Student: A methionine sits on a helix in the middle of this site. What protein is it part of, and what binds there?

Tutor: The target is an acyl carrier protein from Flavobacteriaceae, and the candidate binder is a nanobody. The structures, and whether each swap helps or hurts binding, are computed predictions that no measurement has confirmed.

Student: Here is the target: MDTLKILDTIKDGLLDSIPNIAKEQIQLEAHLKNDLGIDSLSSMFFLTYLEDHIHGFEVNADTIEARHFNTLQTIYDYVLSELKVNTSVSVH

And the starting nanobody, numbered sequentially: EVQLVESGGGQVETGGSLRLSCQASGSTSGIQLIAWFRQRPGKEREFVATIGMDNGATTYGSSVKGRFTISRDNAKSTVYLQMNSLKPEDTAVYYCYAGEGWVRSWGQGTQVTVSS

Computed backbone of the complex, before any changes:
């Protein structure tokens, strides 16, 4: 339940931060730069949105790499790893 | 690695002015933008202003547009926020932010208090 809410929150953050995109463009494989057009200004707004709306998440300068923000899927994986949410619990 | 140090905060009466400074040090050549955010008591962080390090382009939050001015020195090591016509609603901790791709740094914050 919380993991699905996290994904929706990330989508809302992209929609809020990147001008002139539509919700249907925000698919798991969508590339933030090449498909959605994120730039330094929208990146700033997006990261701030995530920290303000995802409880317990802060961008960690020690772990963050550019590849974590290539696509919606990789952002989701990074956010979960930083929250230390164990998605395998839902496998039961 | 980038370190940011804010200064210039303090107490001022309504209608007064303050100038905040943000000094960047460390590996600063890759910084793409510097921005100011603020957090008012009991509120989420609010965007205040940003300046692009390559093109000098500025963007302001609607609540401060026309009253605040962001600028940088010639060496691009210090970014300023000139705050004019201050109101009690401007009372907040002001944070400097630096962005380089997905890497970001925050300063420690400086308190601004505007008395009525």
């Amino acid at each position: 339940m919380d993991t699905l809410k996290i994904l929706d929150t990330i989508k809302d953050g992209l929609l809020d931060s990147i001008p002139n995109i539509a919700k249907e463009q925000i698919q798991l494989e969508a590339h933030l730069k090449n498909d959605l057009g994120i730039d330094s200004l929208s990146s700033m707004f997006f990261l701030t949105y995530l920290e303000d709306h995802i409880h317990g998440f802060e961008v960690n300068a020690d772990t963050i790499e550019a590849r974590h923000f290539n696509t919606l899927q990789t952002i989701y994986d990074y956010v979960l790893s930083e929250l230390k949410v164990n998605t395998s619990v839902s496998v039961h | 690695e980038v370190q940011l140090v804010e200064s210039g905060g303090g107490q001022v009466e309504t209608g007064g002015s303050l100038r905040l400074s943000c000094q960047a040090s460390g590996s600063t050549s890759g910084i793409q933008l510097i921005a100011w955010f603020r957090q008012r008591p009991g509120k989420e962080r609010e965007f205040v202003a940003t300046i692009g390090m390559d093109n000098g382009a500025t963007t302001y939050g609607s609540s401060v547009k026309g009253r605040f001015t962001i600028s940088r020195d010639n060496a691009k090591s210090t970014v300023y926020l000139q705050m004019n016509s201050l109101k009690p609603e401007d009372t907040a901790v002001y944070y400097c932010y630096a962005g380089e791709g997905w890497v970001r740094s925050w300063g420690q914050g400086t308190q601004v208090t505007v008395s009525s």

What about the binder with serine in place of Ala57 and glutamine in place of Arg104?

Tutor: Ala57 in CDR2 has no steady contact. Arg104 in CDR3 lies against target Leu47 and Val59 and forms a salt bridge with Glu51. The pair is predicted to stabilize the complex, making this the current lead. Glutamine keeps the packing and hydrogen-bonds to Glu51, binder Trp106 reaches target Thr48, and serine stays clear. A positive charge at 104 seems dispensable.

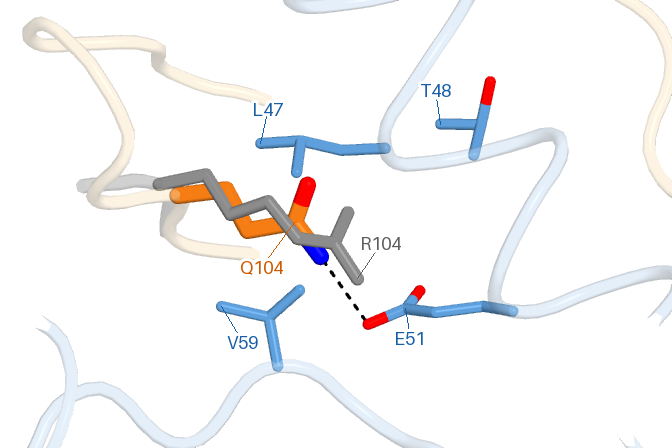
Glutamine in place of Arg104 near Leu47, Glu51 and Val59, with the old side chain gray, the new orange and target residues blue. Throughout, dashed lines are the polar contacts of just the one model drawn; the text follows the consensus of the predictions, so the two can differ.

Student: Next, valine in place of Tyr97 and leucine in place of Gly101?

Tutor: In CDR3, Tyr97 rests on that methionine, target Met44, and Gly101 grazes Ser43. Predicted binding is much weaker. Valine still meets Met44 and the leucine backbone hydrogen-bonds to Ser43, but binder Ala35 and Phe47 lose Met44. Either swap could be responsible.

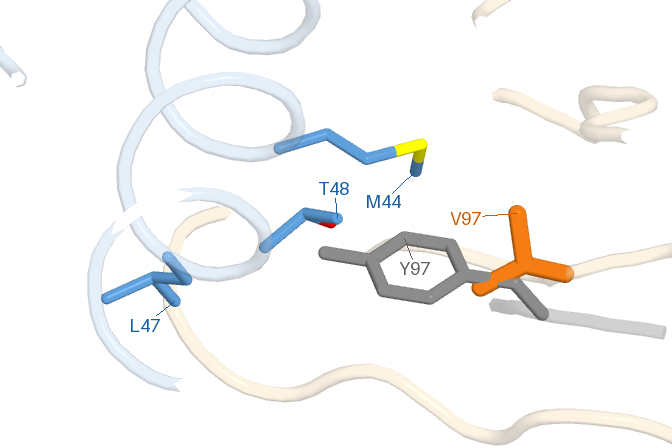
Valine in place of Tyr97, by target Met44, Leu47 and Thr48.

Student: And just glutamine in place of Tyr97?

Tutor: Removing that ring from target Met44 is predicted to destabilize the complex. Glutamine still touches Met44, but binder Trp102 loses target Leu32, Ile38 and Phe46. The tyrosine may help position CDR3.

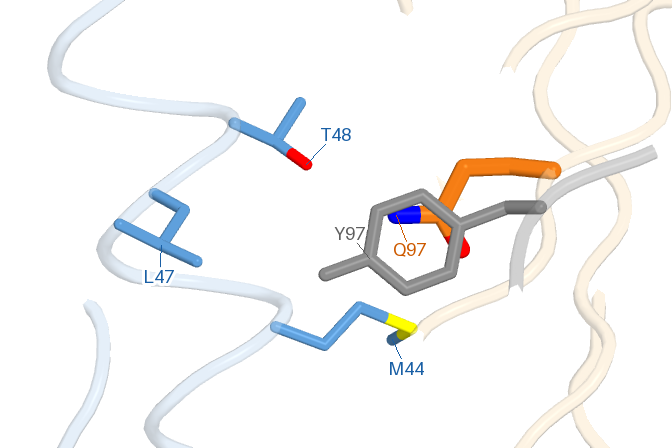
Glutamine in place of Tyr97, by target Met44, Leu47 and Thr48.

Student: Methionine in place of Leu33, with tryptophan in place of Tyr97?

Tutor: Both old residues touch target Met44, and Leu33 in CDR1 also touches Ser40. Predicted binding is far weaker. The binder shifts, with both new side chains meeting target Ser40 and Leu41. Perhaps the original arrangement cannot take the extra bulk.

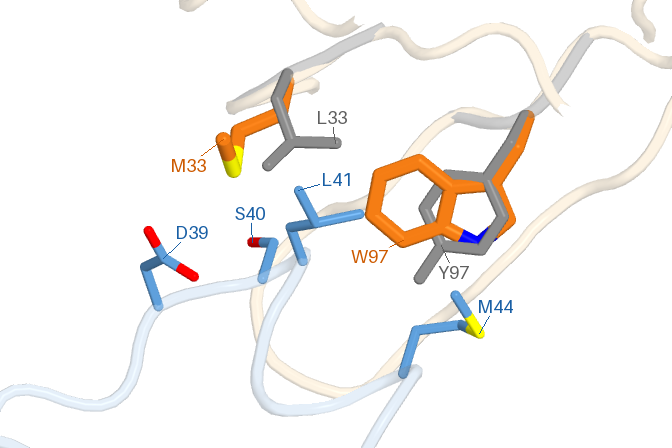
Methionine in place of Leu33 and tryptophan in place of Tyr97 near target Ser40, Leu41 and Met44, with the old binder overlaid on the new pose.

Student: How about valine in place of Thr59 and isoleucine in place of Tyr97?

Tutor: Thr59 in CDR2 brushes target Leu41, while Tyr97 covers Met44. This design is predicted to destabilize the complex greatly. Valine settles against Leu41 and isoleucine against Met44, but binder Phe47 loses Met44 and Gln104 loses its hydrogen bond to target Glu51. Hydrophobic contact alone seems insufficient.

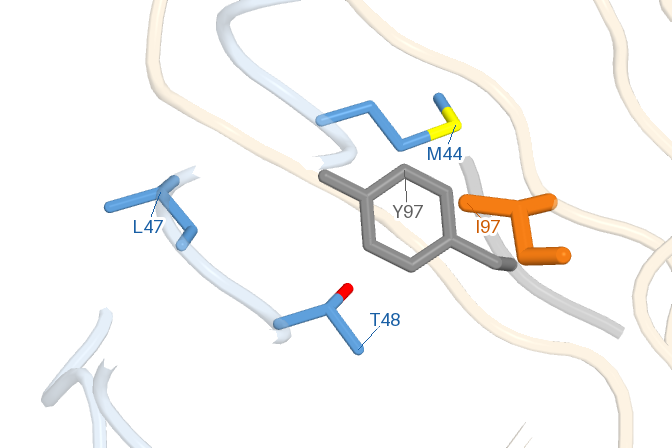
Isoleucine in place of Tyr97, by target Met44, Leu47 and Thr48.

Student: Then phenylalanine in place of Tyr97?

Tutor: The ring lying on target Met44 loses only its hydroxyl. Predicted binding is much weaker, and no reliable binding arrangement emerges. The hydroxyl may matter, but the contacts don't show why.

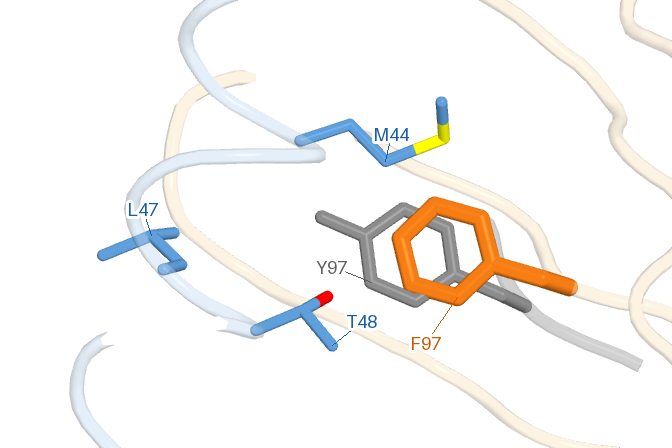
Phenylalanine in place of Tyr97, by target Met44, Leu47 and Thr48.

Student: What about leucine in place of Gly99?

Tutor: This CDR3 glycine has no lasting contact with the target. Predicted binding is stronger, so the design becomes the current lead. Leucine lies against target Ser43 and Met44, probably filling empty space, even though binder Arg45 loses its salt bridge to target Glu51.

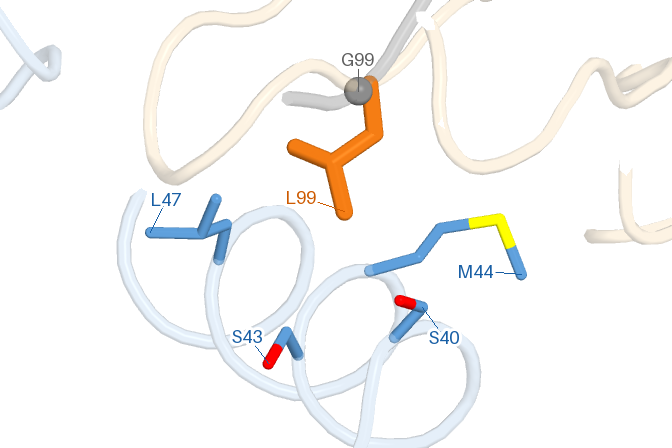
Leucine in place of Gly99, by target Ser43 and Met44.

Student: Lysine in place of Gly52, and proline in place of Gln104?

Tutor: Gly52 in CDR2 makes no steady contact, while Gln104 touches target Leu47 and hydrogen-bonds to Glu51. Predicted binding is essentially unchanged, and the current lead stays. Lysine only skims target Asp39, Ser40 and Leu41, and proline rests on Val59. Gains and losses may cancel.

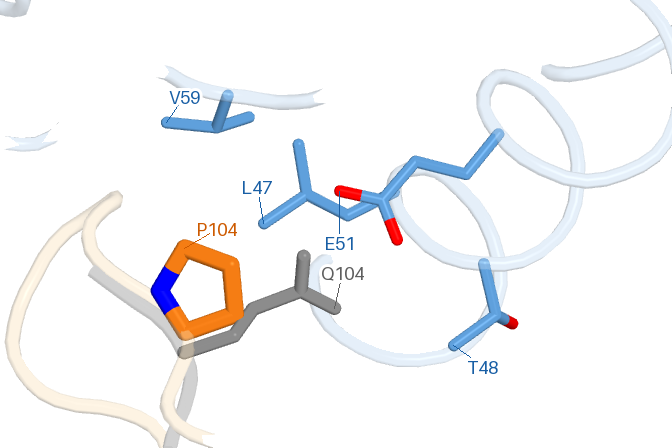
Proline in place of Gln104, by target Leu47, Glu51 and Val59.

Student: Suppose proline in place of Gln104 comes with leucine in place of Val103?

Tutor: Gln104 has those same contacts, and Val103 just brushes Ala61 and Ile64 in a target loop. Together the swaps are predicted to stabilize the complex, and both enter the current lead. Leucine sits on Ala61 and proline on Val59, while binder Arg45 regains target Glu51 and binder Tyr97 reaches target Thr48. Nonpolar side chains plausibly suit this nonpolar loop, though neither swap is tested alone.

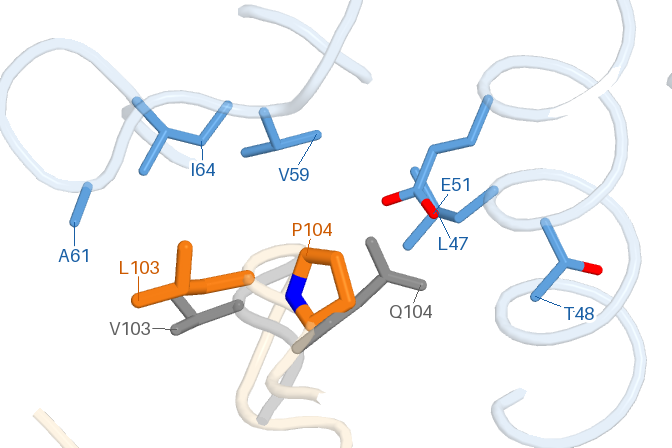
Leucine in place of Val103 and proline in place of Gln104, by target Val59, Ala61 and Ile64.

Student: Lysine in place of Leu99, plus threonine in place of Pro104?

Tutor: Leu99 covers target Ser43 and Met44, and Pro104 covers Val59. Predicted binding is far weaker, with no dependable model of the complex. Burying a charge beside Met44 could be costly, but threonine may contribute too.

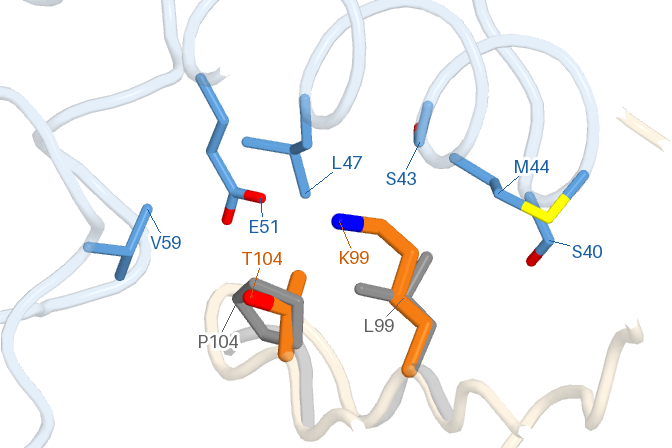
Lysine in place of Leu99 and threonine in place of Pro104, overlaid on the earlier pose near target Ser43, Met44 and Val59.

Student: And proline in place of Leu103?

Tutor: Leu103 rests on target Ala61. The swap is predicted to destabilize the complex sharply. Proline keeps that contact, but binder Leu99 slips from target Ser43 and Met44 to Ser40. Consecutive prolines probably reshape CDR3.

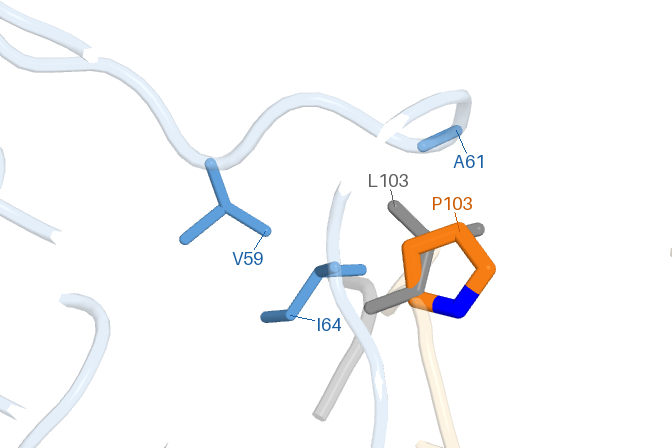
Proline in place of Leu103, by target Val59, Ala61 and Ile64.

Student: What about going back, with glycine in place of Leu99 and valine in place of Leu103?

Tutor: These leucines touch target Ser43 and Met44, and Ala61, respectively. Without them, predicted binding is much weaker. Glycine makes no steady contact and valine only grazes Ala61 and Ile64, so lost packing is the likely cause.

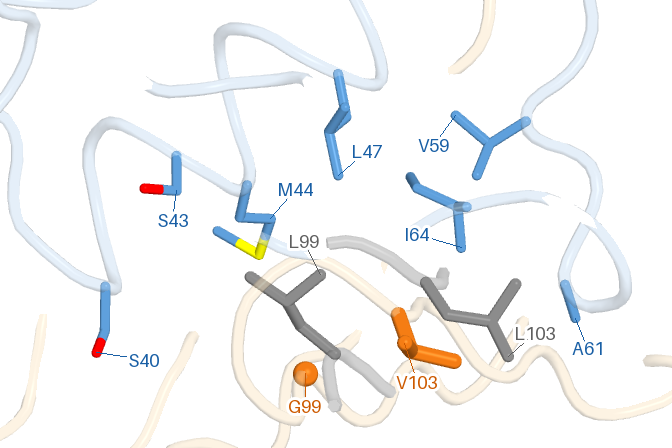
Glycine in place of Leu99 and valine in place of Leu103, by target Ser43, Met44, Ala61 and Ile64.

Student: Proline in place of both Ala35 and Leu103?

Tutor: Ala35 in CDR1 lightly touches target Met44, and Leu103 sits on Ala61. The pair is predicted to destabilize the complex severely, and the binder finds no convincing placement. Proline at 103 is costly alone, so the effect at 35 is unclear.

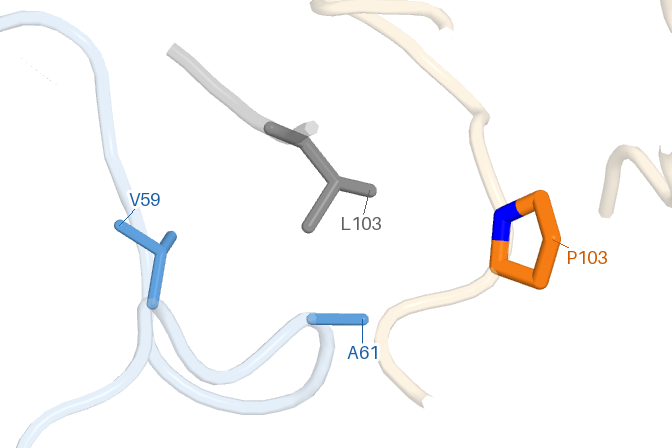
Proline in place of Leu103, overlaid on the earlier pose near target Val59 and Ala61.

Student: Tryptophan in place of Leu103, with valine in place of Pro104?

Tutor: The old pair lies on target Ala61 and Val59. Predicted binding is weaker. Tryptophan spreads across Ala61, Ile64 and Glu65, but valine leaves Val59 and merely brushes Leu47, while binder Trp106 loses a hydrogen bond to target Glu51. The wider contact apparently cannot offset those losses.

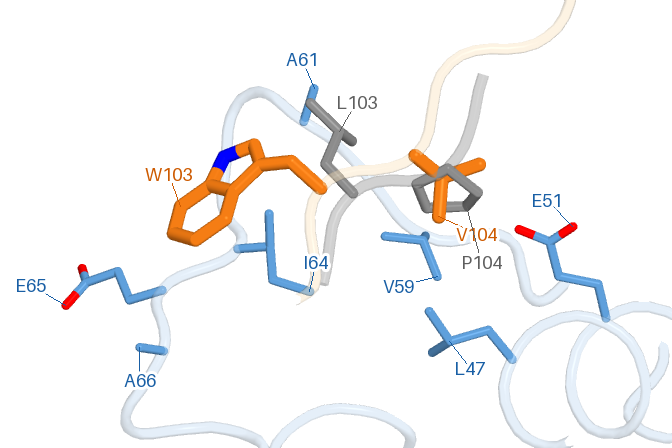
Tryptophan in place of Leu103 and valine in place of Pro104, by target Leu47, Val59, Ala61, Ile64 and Glu65.

Student: Valine in place of Thr59, and proline in place of Leu99?

Tutor: Thr59 skims target Leu41, and Leu99 lies on Ser43 and Met44. Predicted binding becomes far weaker. Valine still only skims Leu41, while proline has no steady contact, which suggests that uncovering Met44 is the main cost.

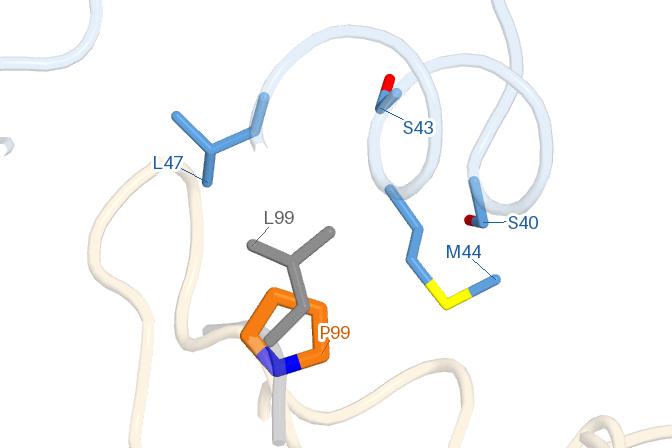
Proline in place of Leu99, by target Ser43 and Met44.

Student: Asparagine in place of Thr59, and proline in place of Leu103?

Tutor: Thr59 is at the edge of target Leu41, and Leu103 is on Ala61. This design is predicted to destabilize the complex heavily. Asparagine hardly meets Leu41, and binder Leu99 slips just as with this proline alone, so the proline probably explains it.

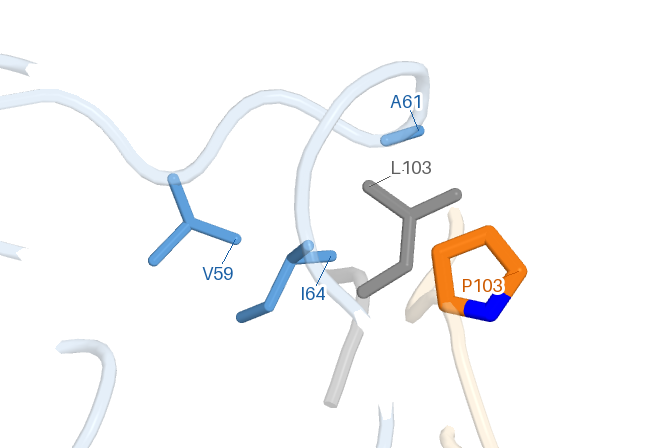
Proline in place of Leu103, by target Val59, Ala61 and Ile64.

Student: What of lysine in place of Pro104?

Tutor: Pro104 rests on target Val59. With lysine, predicted binding is weaker. It forms salt bridges with target Glu51 and Glu58, but leaves Val59, and binder Arg45 loses Glu51. Exposed salt bridges often gain little, and these may not repay the lost packing and rigidity.

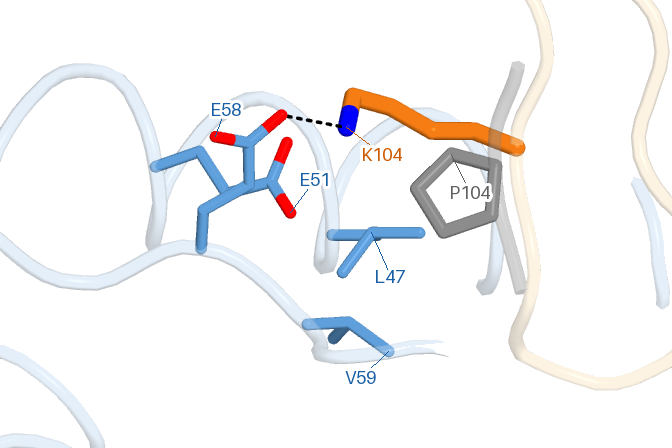
Lysine in place of Pro104, by target Leu47, Glu51, Glu58 and Val59.

Student: So which design is best overall?

Tutor: The one carrying Ser57, Leu99, Leu103 and Pro104. Its predicted binding is far stronger than the start's, with a confidently modelled interface: EVQLVESGGGQVETGGSLRLSCQASGSTSGIQLIAWFRQRPGKEREFVATIGMDNGSTTYGSSVKGRFTISRDNAKSTVYLQMNSLKPEDTAVYYCYALEGWLPSWGQGTQVTVSS

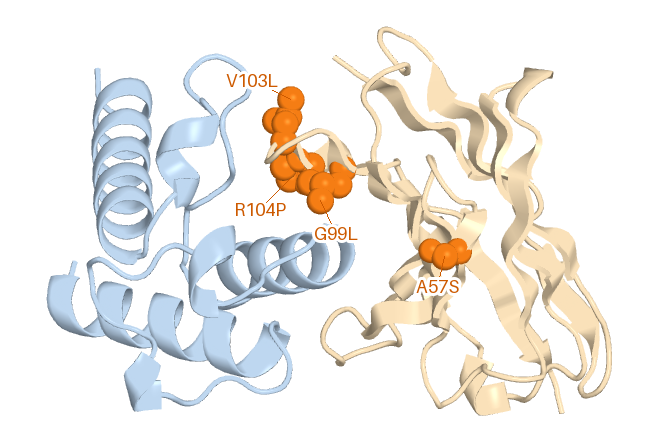
The final complex, with the target pale blue, the binder pale orange and side chains that differ from the start as orange spheres.

Student: What does this target want from a binder?

Tutor: The predictions favor surrounding target Met44 with nonpolar and aromatic side chains: binder Leu33, Phe37, Phe47, Leu99 and Tyr97, where even phenylalanine is no substitute. Binder Trp102, never swapped, lies against target Ile38, Leu47, Ile64 and Phe69. Leucine at 103 and proline at 104 suit the target's Ala61 and Val59, while binder Arg45 and Trp106 give target Glu51 its polar partners. The predictions argue against replacing Tyr97, putting glycine or proline at 99, putting proline at 103, and trading Pro104's packing for extra salt bridges.